# Fitting a nanobody to a bacterial ribosomal subunit interface protein

This site poses a problem of mixed chemistry. On the bacterial ribosomal subunit interface protein, a helix bearing acidic, basic and amide side chains lies beside an N-terminal strand with hydrophobic ones. A binder must bury nonpolar surface without stranding the polar groups around it.

Target sequence: MQIQINSDRNIQADERLAEFVRETLQNKLSRFADHVTRIEVHLSDENGHTKHDGNDKRCLLEARPEGMEPIAITEHAATVGQAVSGAADKMQRKLSSAIGKLRDKHTRAGSPDFSEPEAADPVDEVS

Starting nanobody: QVQLQESGGGLVQAGGSLRLSCTTSGLTSGINQISWFRQAPGEEREFVGAIGLRYGVTDYADSVKGRFTISRDNAKNTFYLQMNSLKTEDTAVYYCAAFRYPRGTLTPSASYWGQGTQVTVSS

Structure prediction before any mutation:
Amino acid sequence: MQIQINSDRNIQADERLAEFVRETLQNKLSRFADHVTRIEVHLSDENGHTKHDGNDKRCLLEARPEGMEPIAITEHAATVGQAVSGAADKMQRKLSSAIGKLRDKHTRAGSPDFSEPEAADPVDEVS
Amino acid sequence: QVQLQESGGGLVQAGGSLRLSCTTSGLTSGINQISWFRQAPGEEREFVGAIGLRYGVTDYADSVKGRFTISRDNAKNTFYLQMNSLKTEDTAVYYCAAFRYPRGTLTPSASYWGQGTQVTVSS
Repeated sequence: MQIQINSDRNIQADERLAEFVRETLQNKLSRFADHVTRIEVHLSDENGHTKHDGNDKRCLLEARPEGMEPIAITEHAATVGQAVSGAADKMQRKLSSAIGKLRDKHTRAGSPDFSEPEAADPVDEVS
Repeated sequence: QVQLQESGGGLVQAGGSLRLSCTTSGLTSGINQISWFRQAPGEEREFVGAIGLRYGVTDYADSVKGRFTISRDNAKNTFYLQMNSLKTEDTAVYYCAAFRYPRGTLTPSASYWGQGTQVTVSS
């Protein structure tokens, strides 16, 4: 499972922005990690194309759920942070619906526990 | 080692408020998220909300959004779950958990759990 972040030249993707994006996606999407192999993030400033509103920061998220076609969503906002947060919220809803449909045939118990209790032992993940 | 201790549970009337605490120790630099979960009798454990440890980004389950707020007190190594406008369906054992996510991943490499604290909302 990987988060890949890409940005165009009009958005300075410094380490602070990259860390904020990672934290946001981890908080909002980590409960789908057992079902999603990859998240791609594309950040852009569409100022020259649709900028009549002015603040057209754009975040494209693409998720790759196992056994399904990729899911892509786009969010526009006044700031990159708002665009990322809104995109993550939309993806969260899409993944909940998509994964819920897959589970309707097997169980109605719904979401599995995404945390493995026995993994709580420090399994030397610091290595 | 990472340890978490919940407190502040109890009995409260519907419409009331309650604040849970999660006191932490041993949080290493690799731990990057604190989350709250709850489990009602006969049901599976359910996500309540999360806070990122670097930027304070929060997320909440739809069922509690607008009513519950997560905050932290770094001086006390304590995280709070403020629960307002409580409903009888909020009755559950509440757990706090700490997660380590390796850089650039959504899969935690470790999780640590408290023992839980009971919240009972009467009508």

Nothing here is measured in a lab: the structures are computed, and each outcome reflects how a predicted interface is rated. Numbering runs sequentially along each chain, with no antibody scheme. Every substitution is in the nanobody, and each mutant is built on and compared with the reference, the best design so far.

## Mutant 1

If the starting design acquires Tyr55 to Phe and Leu106 to Ile, which way does binding move?

Prediction: Upward, most likely. In CDR2, Phe55 gives up tyrosine's hydrogen bond to target Glu19 but still lies against Glu19, Phe20 and Glu23, and adds Arg16. In CDR3, Ile106 stays in the largely hydrophobic patch around target Met1, Ile3 and Leu29, trading Ile39 for Leu25. Binder Arg103 also gains a salt bridge to target Glu15. Neither substitution can be credited alone, and both enter the reference.

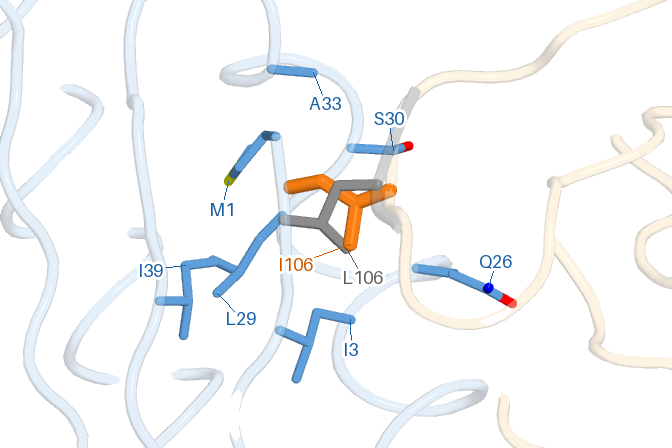
Leu106 to Ile near target Met1, Ile3 and Leu29, with the old side chain gray, the new one orange and target residues blue. Dashes in these pictures mark polar contacts in a single prediction; the text goes by what most predictions agree on, which may be fewer bonds.

## Mutant 2

Would Arg54 to Val make the binder worse or better at binding?

Prediction: Much worse, with no reliable complex modelled. In the reference, this CDR2 arginine forms a salt bridge with target Glu19, despite the like charge of target Arg16 nearby. Short, uncharged valine cannot replace that pairing, which may explain the loss.

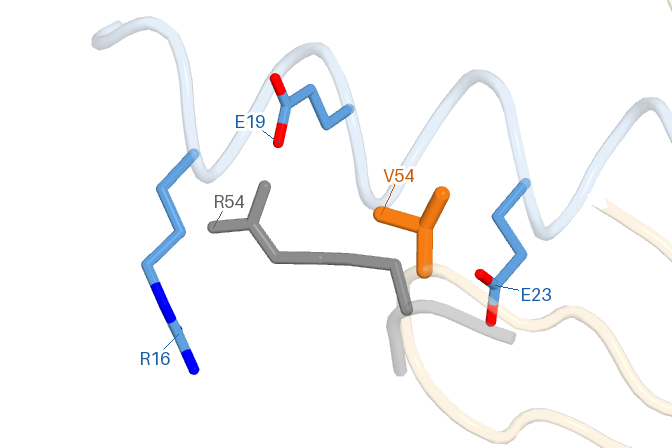
Arg54 to Val, overlaid on the reference pose beside target Arg16, Glu19 and Glu23.

## Mutant 3

Would Ser29 to Thr with Phe55 to Ile count as affinity maturation?

Prediction: No, modelled affinity erodes. CDR1 position 29 has no steady target contact either way. Ile55 loses the ring's contact with target Arg16, the pose shifts, and salt bridges from binder Arg54 to target Glu19 and binder Asp59 to target Arg31 disappear. A flat ring may seat CDR2 better, though it is not tested alone.

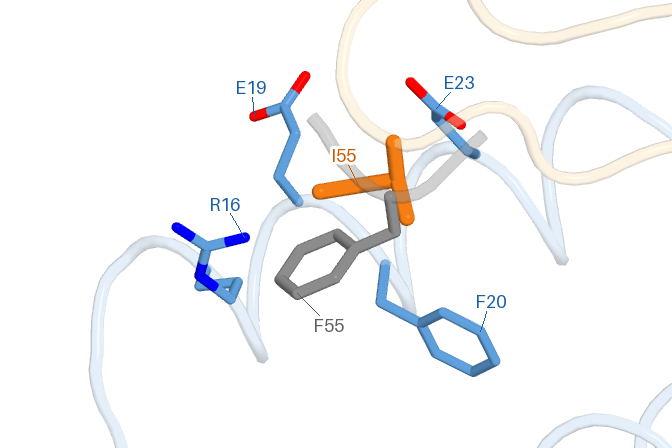
Phe55 to Ile beside target Arg16, Glu19, Phe20 and Glu23.

## Mutant 4

What happens to binding with Gly52 to Leu, Ile106 to Thr and Tyr112 to Thr?

Prediction: It probably deteriorates sharply, and no dependable pose emerges. CDR2 Gly52 grazes target Glu23 and Asn27, where leucine may lack room. Thr106 would bring a hydroxyl into the hydrophobic patch, while CDR3 Tyr112 has no steady contact to lose. The effects cannot be separated.

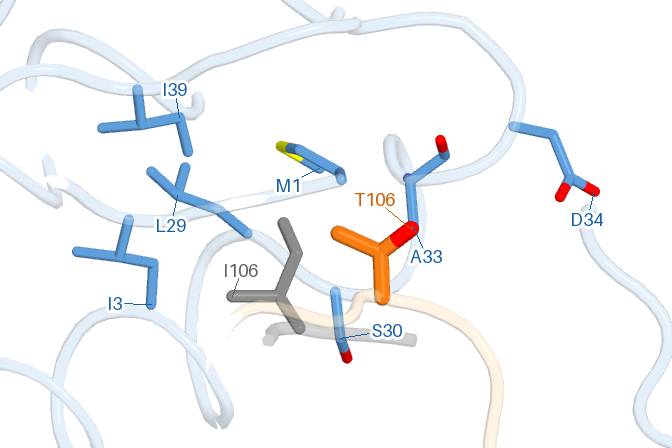
Ile106 to Thr, overlaid on the reference pose near target Met1, Ile3, Leu29 and Ala33.

## Mutant 5

Would the Thr58 to Ala mutant be preferred over the reference?

Prediction: No, the reference is expected to bind better. CDR2 Thr58 makes a backbone hydrogen bond with target Lys28, whereas Ala58 only brushes Asn27 and Lys28. Threonine's branched side chain may hold the backbone in position for that bond.

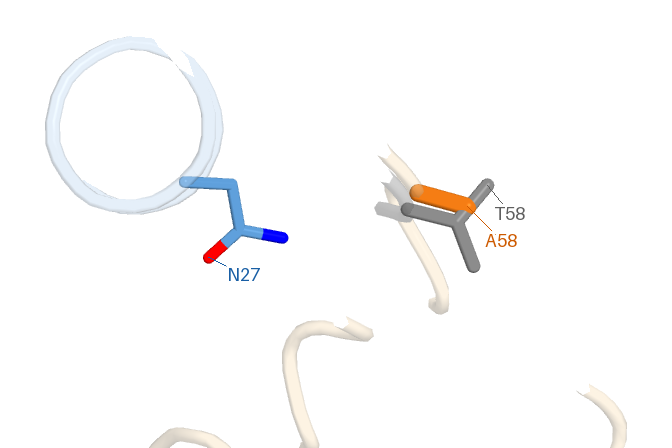
Thr58 to Ala beside target Asn27.

## Mutant 6

If the reference acquires Tyr112 to Phe, which way does binding move?

Prediction: Probably nowhere. The pose shifts, but neither ring touches the target steadily, so the hydroxyl appears dispensable. The reference keeps Tyr112.

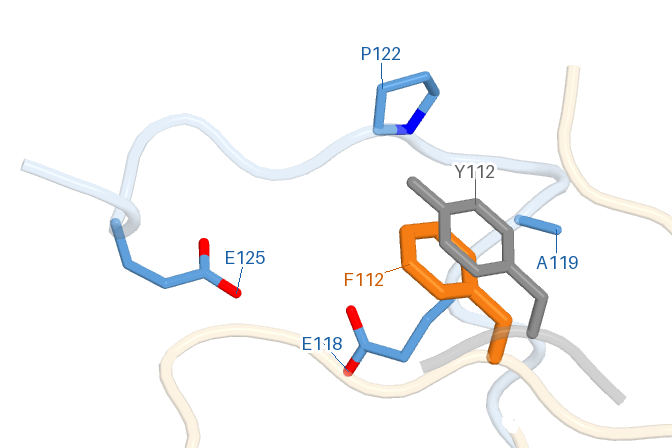
Tyr112 to Phe, shown with target Glu118, Ala119, Pro122 and Glu125.

## Mutant 7

Would Gln33 to Tyr with Asp59 to Glu make binding worse or better?

Prediction: Far worse, with no credible docking. CDR1 Gln33 hydrogen-bonds to target Asn27. CDR2 Asp59 forms salt bridges with target Lys28 and Arg31 and a hydrogen bond with Gln92. Glutamate keeps the charge but reaches farther, and tyrosine adds bulk, so either could upset this polar network.

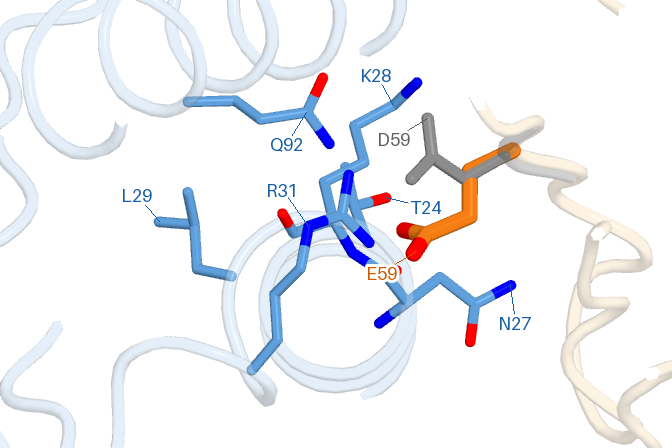
Asp59 to Glu, overlaid on the reference pose near target Lys28, Arg31 and Gln92.

## Mutant 8

Is Val57 to Met an affinity-maturing substitution?

Prediction: No, computed affinity falls. CDR2 Val57 nestles against target Phe20, Glu23, Thr24 and Asn27. Methionine preserves the backbone hydrogen bonds but loses packing with Thr24 and Asn27, suggesting that a long side chain fits poorly against this stretch of helix.

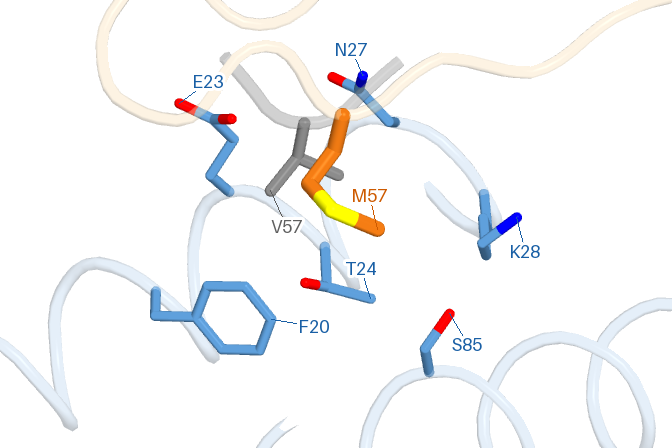
Val57 to Met among target Phe20, Glu23, Thr24 and Asn27.

## Mutant 9

What happens to binding with Arg54 to Ser, Arg103 to Pro and Thr105 to Ser?

Prediction: It probably falls steeply, leaving no trustworthy pose. The two arginines supply the salt bridges to target Glu19 and Glu15, respectively. Proline also constrains CDR3 close to Thr105, which has a backbone hydrogen bond with target Gln26. Losing Arg54 might suffice, given mutant 2, but the blame cannot be divided.

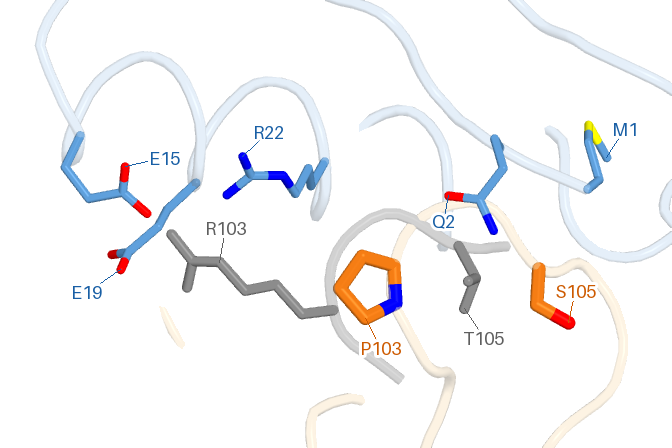
Thr105 to Ser and Arg103 to Pro, overlaid on the reference pose near target Met1, Gln2, Glu15, Glu19 and Arg22.

## Mutant 10

Would a mutant with Gln33 to Ser and Phe55 to Leu be preferred?

Prediction: No, the reference is expected to bind far better, and the mutant finds no convincing pose. Serine may be too short to reach target Asn27 as Gln33 does, and leucine lacks the flat face that Phe55 lays on the helix. Either could be responsible.

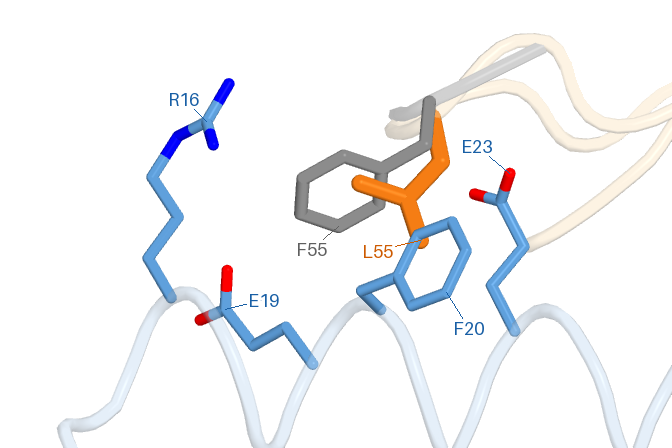
Phe55 to Leu, overlaid on the reference pose beside target Arg16, Glu19, Phe20 and Glu23.

## Mutant 11

With Tyr101 to Trp, Arg103 to Lys and Tyr112 to Trp in CDR3, which way does binding move?

Prediction: Downward, most likely. Trp101 still rests on target Gln26 and Ser30 but lacks tyrosine's hydrogen bond to Ser30. Lys103 preserves the salt bridge to target Glu15, and Trp112 makes no steady contact. The pose shifts and binder Ile106 leaves target Leu25, so the lost hydrogen bond is only one candidate cause.

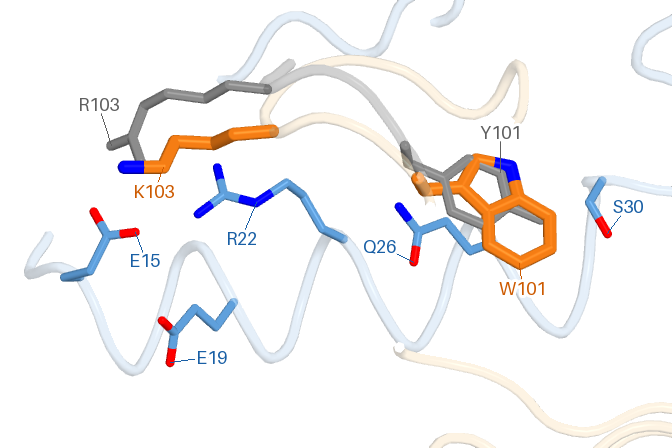
Arg103 to Lys and Tyr101 to Trp, with target Glu15, Glu19, Arg22, Gln26 and Ser30.

## Mutant 12

Would Phe99 to Gln with Gly104 to Phe make binding worse or better?

Prediction: Much worse, and the complex cannot be placed reliably. In CDR3, Phe99 only skims target Phe114, while Gly104 pairs backbone to backbone with target Ile3. A ring at 104 could obstruct that close approach, although losing Phe99 might also reshape the loop.

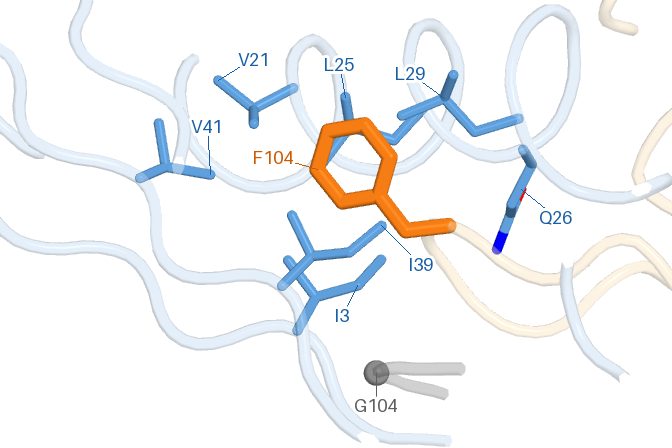
Gly104 to Phe, overlaid on the reference pose near target Ile3, Leu25, Gln26 and Leu29.

## Mutant 13

Do Val57 to Ser, Pro102 to Ser and Pro108 to Val together mature affinity?

Prediction: Yes, modelled affinity rises. Ser57 exchanges valine's packing for additional hydrogen bonds to target Glu23 and Asn27. In CDR3, Ser102 loses proline's faint contact with target Gln26. Val108, unlike the disengaged proline, has a backbone NH to offer, and it pairs with the backbone of target Met1 while packing against Met1, Ile3, Gln26 and Ser30.

The pose shifts, bringing binder Phe99 onto target Ser30 as binder Tyr101 leaves it. All three substitutions enter the reference, their individual shares unresolved.

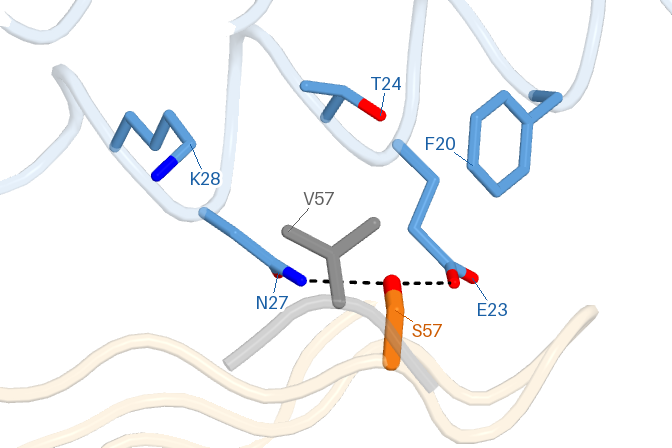
Val57 to Ser among target Phe20, Glu23, Thr24, Asn27 and Lys28.

## Mutant 14

What happens to binding with Ser57 to Arg and Phe99 to Asn?

Prediction: It probably deteriorates greatly, with no well-defined pose. Arginine could in principle pair with target Glu23, but it is much longer than the serine bonded to Glu23 and Asn27, and methionine has already fared poorly here. Asn99 also removes the ring lying on target Ser30, so crowding at 57 remains unproven.

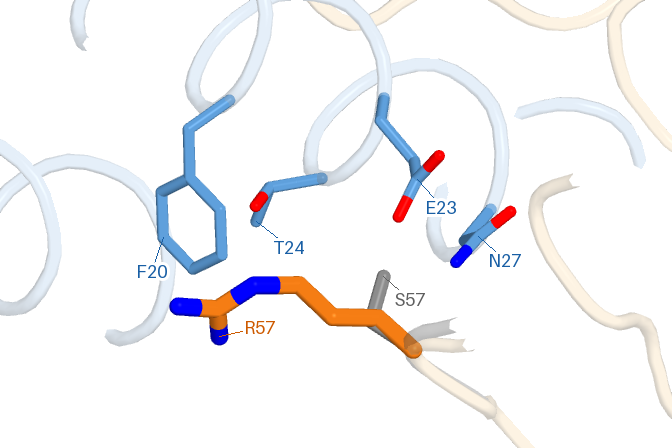
Ser57 to Arg, overlaid on the reference pose near target Phe20, Glu23, Thr24 and Asn27.

## Mutant 15

Would the Ala110 to Tyr mutant be preferred over the reference?

Prediction: Yes, it is expected to bind far better. CDR3 Ala110 has no steady target contact, but tyrosine reaches target Ser30, covering it with the ring and forming a hydrogen bond. The pose adjusts: binder Phe99 meets target Gln26, binder Ser102 and Gly104 gain backbone hydrogen bonds with target Arg22, and binder Val108 leaves target Ile3. The gain belongs to this one substitution, perhaps partly through reseating the loop, and Tyr110 joins the reference.

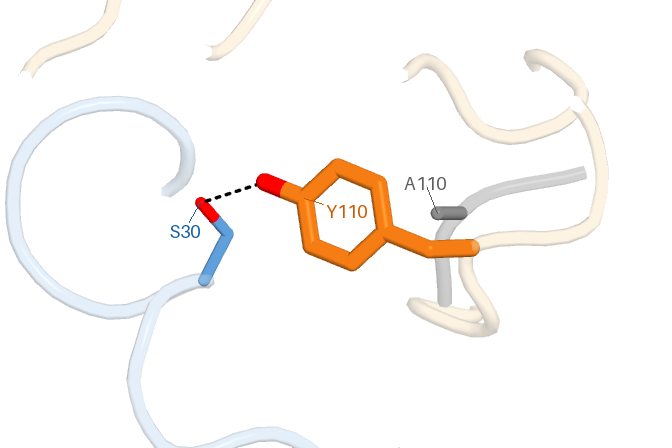
Ala110 to Tyr beside target Ser30.

## Mutant 16

If the reference acquires Val108 to Asn, which way does binding move?

Prediction: Steeply downward, most likely. Val108 pairs with the backbone of target Met1 and packs against Met1, Ser30 and Ala33, whereas Asn108 holds no steady contact. The pose shifts and binder Ile106 takes over the Met1 pairing, but several contacts with target Gln26 and Arg22 are lost. A polar amide seems ill suited to this largely nonpolar spot.

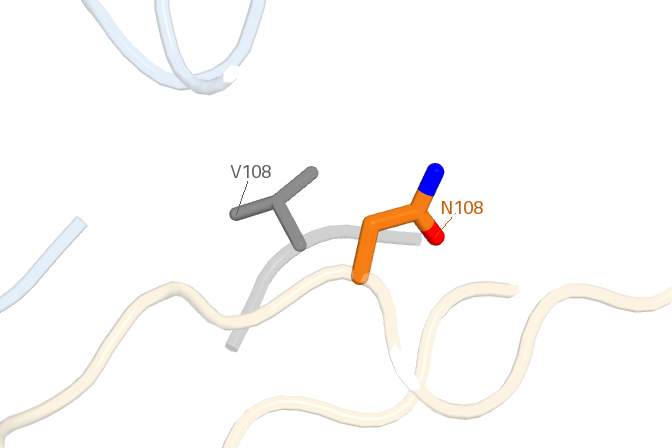
Val108 to Asn, with the reference laid onto the mutant's pose and no target residue close enough to draw.

## What does this target want from a binder?

The best design is mutant 15, predicted to bind far better than the start and with a confidently modelled interface. It carries Tyr55 to Phe, Val57 to Ser, Pro102 to Ser, Leu106 to Ile, Pro108 to Val and Ala110 to Tyr.

Final nanobody: QVQLQESGGGLVQAGGSLRLSCTTSGLTSGINQISWFRQAPGEEREFVGAIGLRFGSTDYADSVKGRFTISRDNAKNTFYLQMNSLKTEDTAVYYCAAFRYSRGTITVSYSYWGQGTQVTVSS

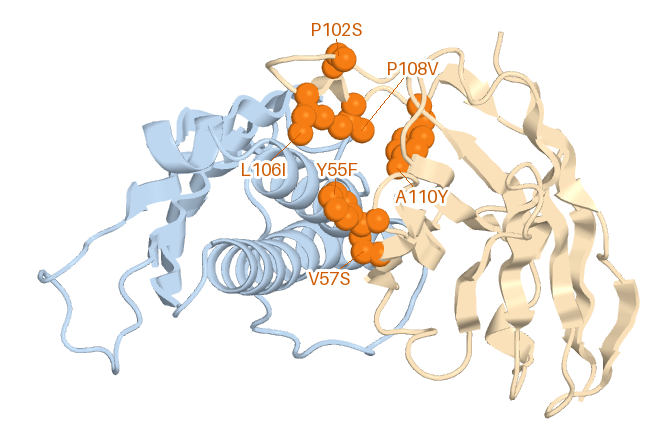
The final complex, with the target pale blue, the binder pale orange and side chains that differ from the start as orange spheres.

Along the helix, the predictions favor an aromatic ring at binder position 55, over target Arg16, Glu19, Phe20 and Glu23, and a compact residue at 57, where serine bonds to target Glu23 and Asn27. They favor keeping binder Gln33 by target Gln26, Asn27 and Ser30, and binder Asp59 between target Lys28 and Arg31, though neither is changed alone. Binder Arg54 and Thr58 also appear worth keeping, even though the final model lacks Arg54's earlier salt bridge.

In CDR3, they favor branched hydrophobic residues at 106 and 108, whose backbones pair with target Ile3 and Met1, and a tyrosine at 110 to cover and hydrogen-bond to target Ser30.

They disfavor long side chains at binder position 57 and an amide at 108. Less certainly, since these come only in combination, they disfavor bulk in place of Gly52 or Gly104, an aliphatic residue at 55, and polar replacements for Phe99 or Ile106.